# Minibinder edits against ribosomal protein bS6

The target was the bacterial small ribosomal subunit protein bS6.

Target sequence: MKAYECMVLVDPTFNEADVEKIIVKVEEQIQKSGNVLDTTNRWGKRKLSYEIKKVNEAYYVLFNYKANTQFNVELDKSLKFTNGVLRHMIIASYVEKKKAPAKAMQAM

Starting binder sequence: SEEDRIQAYIYHDYVWIFVGGEILQFDVYTDPAEIARHLARHVRPAVARRFVARLAPRMERRRRELAAAQ

Predicted structure:
């Protein structure tokens, strides 16, 4: 298994309960497949550098987990079809390589 | 150098830039000059221009890949 980070940007017009449902869905998908969910970090609303789908902010959530590569294909697909997810990104969270983005985010 | 504090990832058609603890969101169709303008809020303008000069070919390549997949 390898360590990964998944950043998810949620539509800021979704209420708190619907955002939480998305977060729980992702957490359950990770845990259901025998992977390891390390942390879920709710960064909250942050401004976007430009509009995405007519919004200028998003709710950011960072998931740190360990999984195989096959799981990431499934998670990527699931997030593409999840209503309210504006963008997502899955990257390797690994000390051996340059870890600036993930490390910087975690230090926040 | 100051440029080493900027990390950019292209995921699908999105451009994610991490700089100074901030995350900037663009896409591969965004005008590189616009990206440099936003980066200049965090690094010197000359550094922003150099970084974007390196990033723009990566964005163009991704645009070509997306167009070929259509």

All structures and effects on binding described here were computed predictions, not measurements.

## The binder's strands

Mutant 1 changed the starting binder by Y11->L/I23->V, and the modelled interface deteriorated sharply, leaving no reliable pose. On strand 1, Y11 had hydrogen-bonded to target D76 and rested against H88, M89 and I90, while I23 on strand 3 had touched target W43. Leucine lacks tyrosine's ring and hydroxyl and valine shortens the reach, so either edit could have contributed. The starting design remained the template.

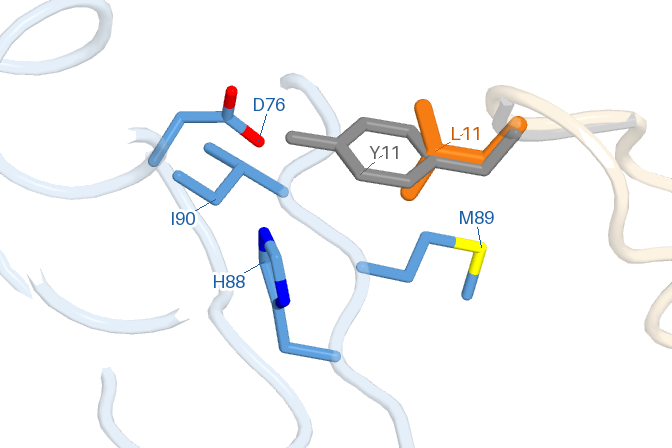
Y11->L laid onto the starting pose near target D76, H88, M89 and I90, with the old side chain gray, the new one orange and target residues blue. Throughout, dashed lines are the polar contacts of just the one model drawn; the text follows the consensus of the predictions, so the two can differ.

With Y14->D/Q25->L in mutant 2, computed binding went up greatly. On strand 2, Y14 had leaned on target R87 and hydrogen-bonded to the L86 backbone; aspartate instead formed a salt bridge with R87. On strand 3, Q25 had contacted target L9, L48, S49 and R87, whereas leucine settled against Y50 and I52. The pose shifted, taking binder I23 from target W43 to K47 and L48. Charge pairing and hydrophobic packing probably helped, though their shares could not be separated. This mutant became the template.

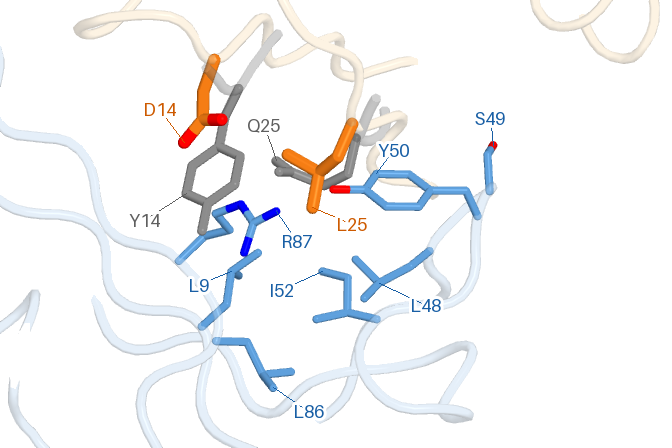
Q25->L and Y14->D with target L48, Y50, I52 and R87.

Mutant 3 carried Q7->P/Y9->E on strand 1, and computed binding went down. Q7 had only grazed target A104, and proline made no lasting contact. Glutamate kept Y9's contacts with target M89 and I91, lost P101 and gained a hydrogen bond to Y94, in a shifted pose. Proline has no backbone NH and may have disturbed the strand.

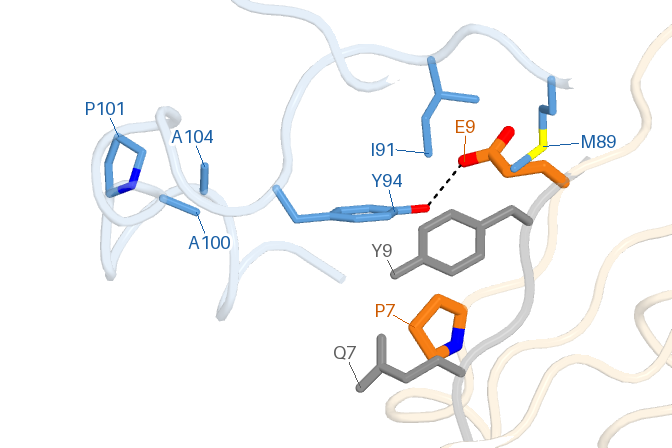
Y9->E and Q7->P with target M89, I91, Y94, P101 and A104.

## Position 25 and strand 1

The modelled interface deteriorated severely in mutant 4, L25->E/R44->P, which could not be placed with confidence. Glutamate put a charge where leucine had lain against target Y50 and I52, a likely poor match for those side chains. Binder R44 had no steady target contact, but proline could have altered its loop.

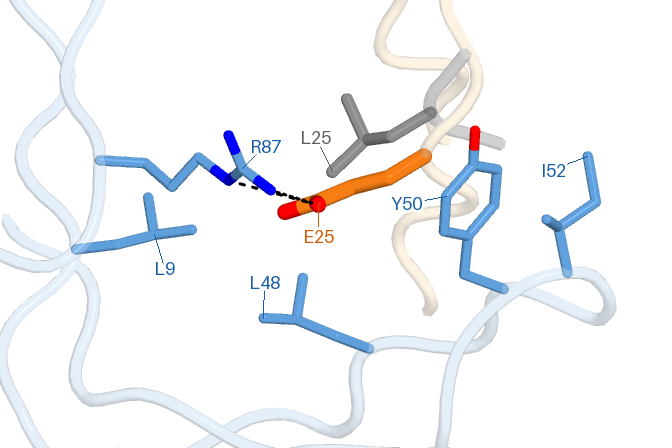
L25->E with target L48, Y50, I52 and R87.

Mutant 5 combined Y9->D/G21->A/I23->T/L25->F, and computed binding fell steeply. Aspartate traded target P101 for a salt bridge with K98, and binder position 21 remained peripheral. Threonine hydrogen-bonded to target Y60 but lost I23's packing on L48 and its backbone bond to K47. In the shifted pose, phenylalanine met target L9, L48 and R87 instead of Y50 and I52. The new polar contacts apparently did not offset the other changes.

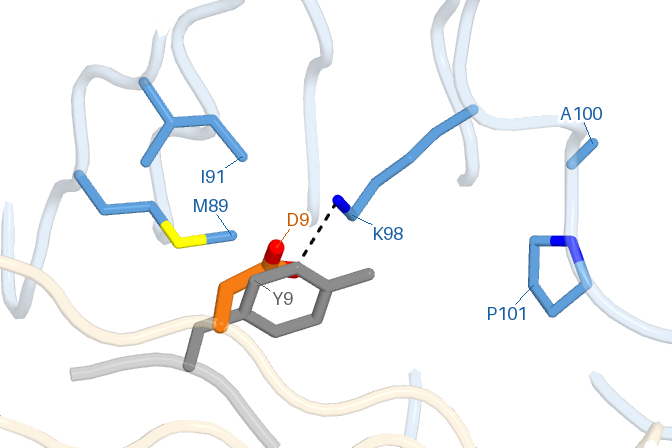
Y9->D with target M89, I91, K98 and P101.

For mutant 6, Y9->S/Y11->M/E22->D/L24->I, computed binding went far down and no dependable pose emerged. Strand 1 lost the aromatic rings that had covered target M89 and its neighbours, along with the hydroxyl available to D76. The strand 3 edits, at residues touching target K47 and S49, were more conservative but could not be cleared of blame.

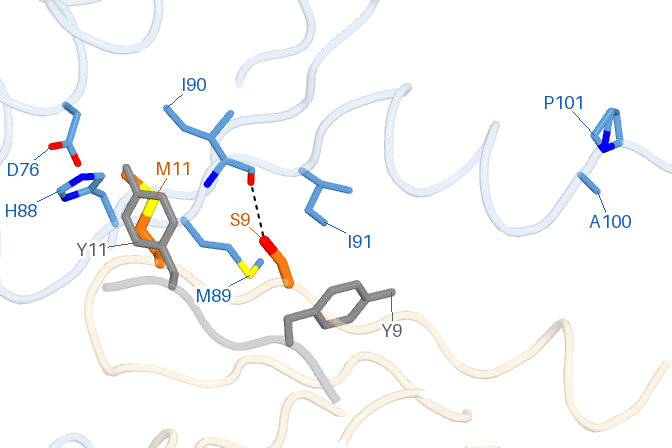
Y11->M and Y9->S with target D76, H88, M89, I90 and I91.

Q7->H/L25->A made mutant 7, whose modelled interface deteriorated heavily, without a trustworthy pose. Since Q7 had hardly reached target A104, the likelier cause was alanine, too short to replace leucine against target Y50 and I52. None of mutants 3 to 7 was carried forward.

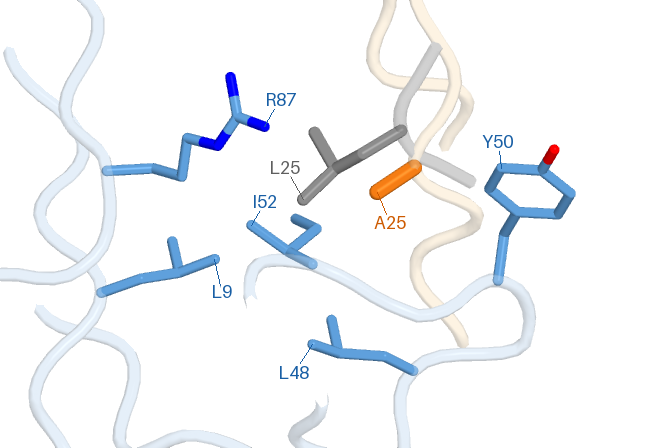
L25->A with target L48, Y50, I52 and R87.

## The target loop from L48 to I52

In mutant 8, Y9->E/I23->L/L24->M/F26->L, the modelled interface improved. L23 kept target L48 and the backbone bond to S49, adding Y60 while losing the bond to K47. Methionine lay against target Y50, where L24 had touched S49. L26 engaged target Y50 and I52, whereas F26 had only brushed Y50. E9 retained target M89 and I91 but lost P101, which binder Q7 picked up, and binder F18 gained target M108.

The flexible hydrophobic side chains may have fitted the loop better, although no edit was isolated. Y9->E had also appeared in mutant 3, which suggested that the proline or the surrounding sequence explained that earlier decline. Mutant 8 became the template.

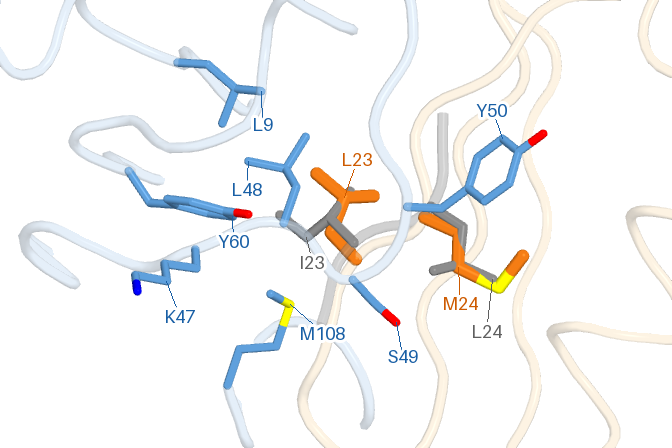
I23->L and L24->M with target K47, L48, S49, Y50 and Y60.

Mutant 9 introduced H12->N/F18->Y/L26->W/D27->E, and computed binding dropped sharply, with no convincing placement. H12 had hydrogen-bonded to target D76, and D27 had only skimmed I52 and K53. Tyrosine brought a hydroxyl to the nonpolar patch of target M89, M105 and M108, and tryptophan may have crowded Y50 and I52. The cause stayed unresolved.

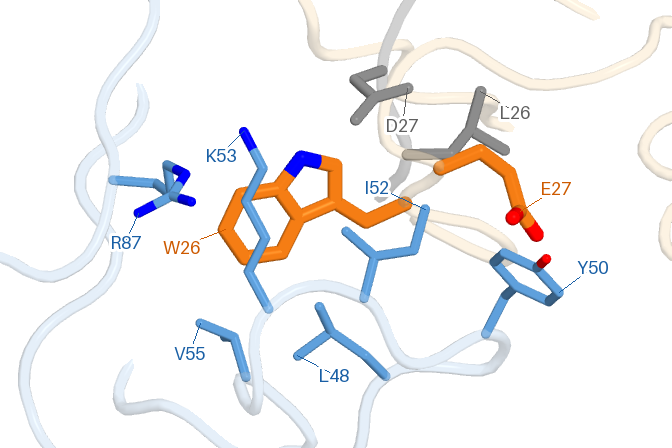
L26->W and D27->E laid onto the template's pose near target Y50, I52 and K53.

## Strand 2 and target R87

A large fall in computed binding followed E9->Y/D14->E/W16->F/D27->S in mutant 10. Tyrosine regained target P101 and hydrogen-bonded to the K99 backbone, but binder Q7 lost P101 and binder F18 lost target M108. E14 kept the salt bridge with target R87, and S27 made no stable contact. Phenylalanine held target R87 and M89 but gave up M7, L9 and H88, so the smaller ring at 16 was a plausible cause.

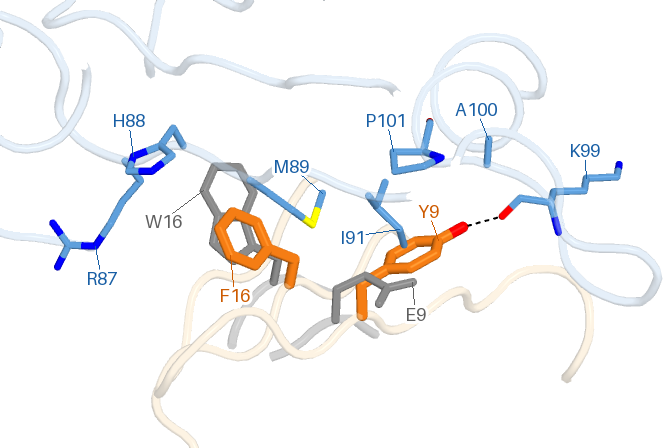
E9->Y and W16->F with target R87, H88, M89, K99 and P101.

Mutant 11, D14->E/W16->Q, suffered a major deterioration of the modelled interface and had no reliable pose. Glutamate preserved the charge facing target R87, but glutamine could hardly replace the broad indole spanning M7, L9 and R87 to M89. This again pointed to W16, although both of its replacements came with D14->E. The template was unchanged by mutants 9 to 11.

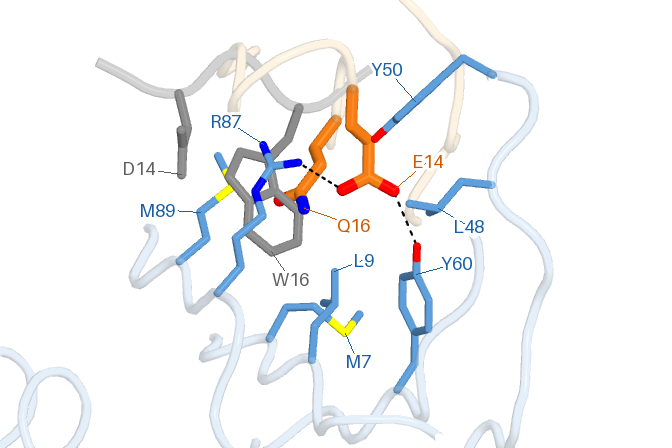
W16->Q and D14->E with target M7, L9, R87 and M89.

## Strand 3 and the binder helix

Under E22->I/L23->E, mutant 12 showed far lower computed binding and an uncertain pose. The edits reversed the polarity of neighbouring positions. Isoleucine could not make E22's side-chain hydrogen bond to target S49, and glutamate brought charge to where L23 had nestled against target L48 and Y60.

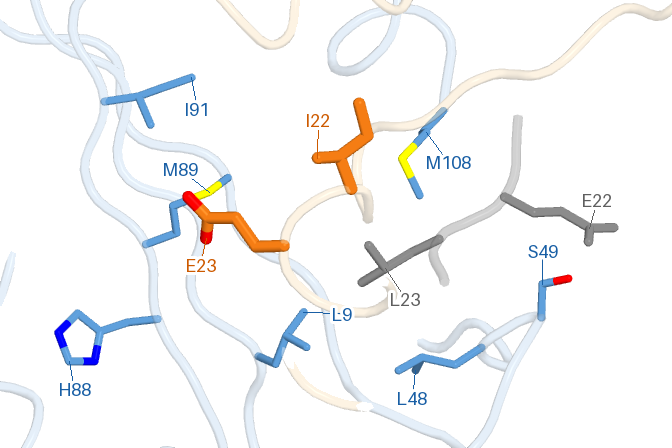
L23->E and E22->I laid onto the template's pose near target L9, L48 and S49.

Mutant 13 bore Y11->K/G21->S/E22->A/R41->E, and its modelled interface deteriorated drastically, beyond confident placement. Lysine might in principle pair with target D76, but it lacked the ring that had rested on H88 to I90. Alanine also removed the side chain bonded to target S49. Binder G21 and the helix residue R41 had made only marginal contacts.

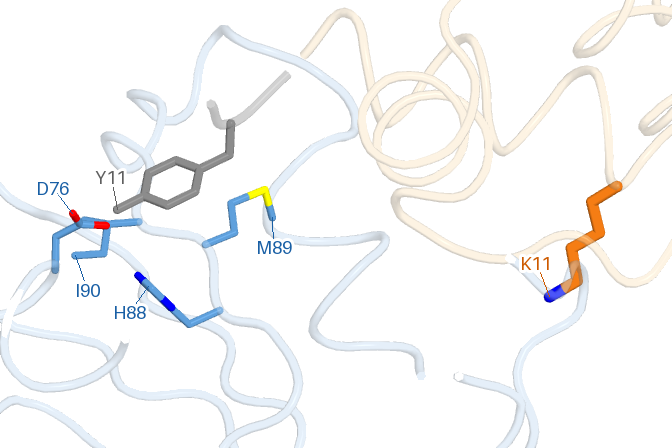
Y11->K laid onto the template's pose near target D76, H88, M89 and I90.

Computed binding went down steeply for mutant 14, E9->P/E22->L/M24->L/E34->Q, which yielded no credible pose. Proline may have distorted strand 1 beside target M89 and I91, and L22 had no polar group for S49. The other edits changed partners of target Y50: M24, which had lain against it, and E34, which had hydrogen-bonded to it from the helix.

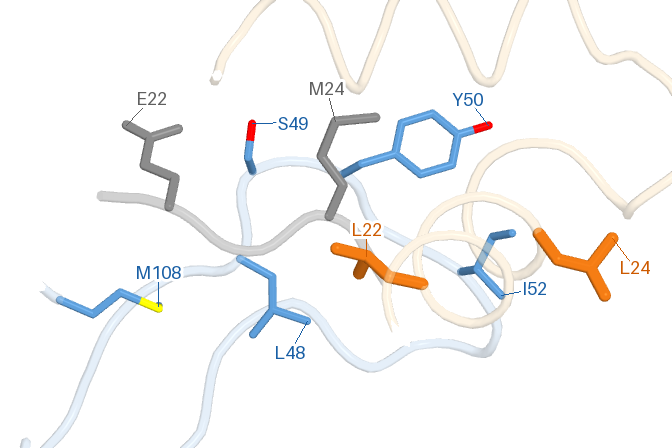
M24->L and E22->L laid onto the template's pose near target S49, Y50 and I52.

L26->N/D27->A gave mutant 15 a much poorer modelled interface, with its pose in doubt. Binder D27 had scarcely touched the target, so placing polar asparagine against target Y50 and I52 seemed the likelier problem. Mutants 12 to 15 were all set aside.

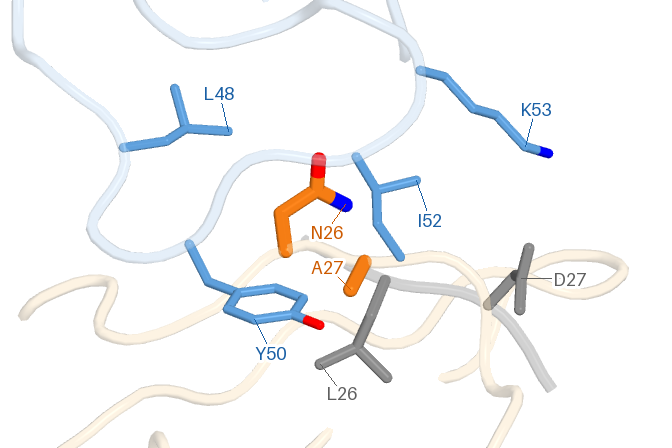
L26->N and D27->A with target L48, Y50, I52 and K53.

## Target P101, D76 and R87

With Q7->Y/E9->Q/Y11->F/L25->F, mutant 16 showed a large loss of computed binding and no dependable pose, so the template stood. Tyrosine replaced the amide that had bonded to the target P101 backbone, and Q9 removed a charge beside M89 and I91. F11 kept the ring but lacked a hydroxyl for target D76. F25 added bulk where leucine had by then come to lie against target L48 and R87. Any of these could have mattered.

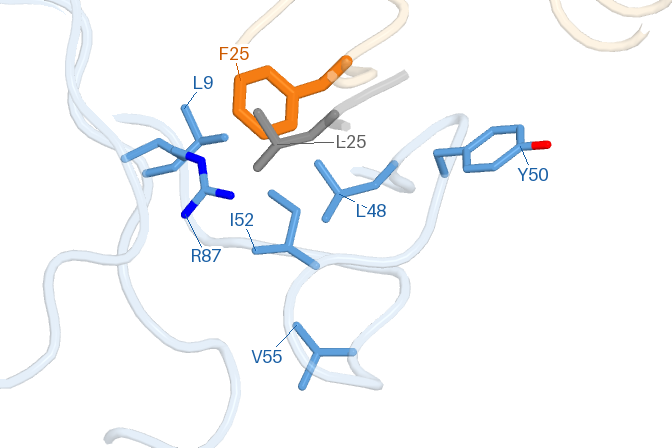
L25->F with target L48, Y50, I52 and R87.

## What bS6 wanted from a binder

The best design was mutant 8, carrying Y9->E/Y14->D/I23->L/L24->M/Q25->L/F26->L relative to the start. Its computed binding was far higher, and its interface was confidently modelled.

Final binder sequence: SEEDRIQAEIYHDDVWIFVGGELMLLDVYTDPAEIARHLARHVRPAVARRFVARLAPRMERRRRELAAAQ

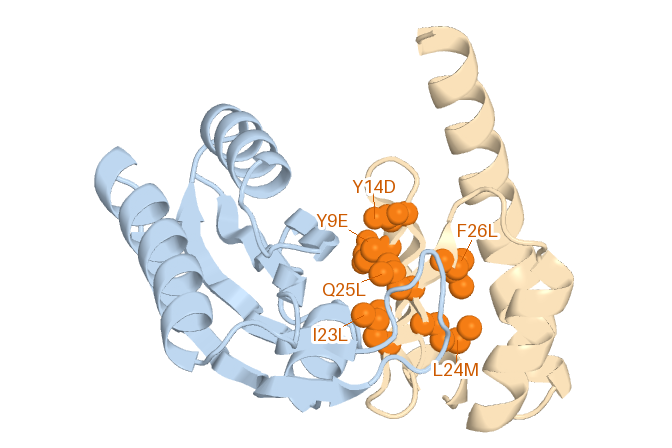
The final complex, with the target pale blue, the binder pale orange and side chains that differ from the start as orange spheres.

The predictions favored aromatic binder residues over the target's strands: Y11 on H88 to I90, W16 across M7, L9 and R87 to M89, and F18 on M89. They also favored aspartate at binder position 14, opposite target R87, and leucine or methionine at binder positions 23 to 26, along the target's L48 to I52 loop. Polar contacts completed the modelled interface, with binder Y11 and H12 bonding to target D76, E22 to S49, E34 to Y50 and Q7 to the P101 backbone.

The predictions disfavored mutants that replaced binder Y11 or W16, put proline in strand 1, made positions 23, 25 or 26 polar, or swapped L25 for a much smaller or larger residue. Because every mutant combined several edits, these preferences for individual positions remained inferences.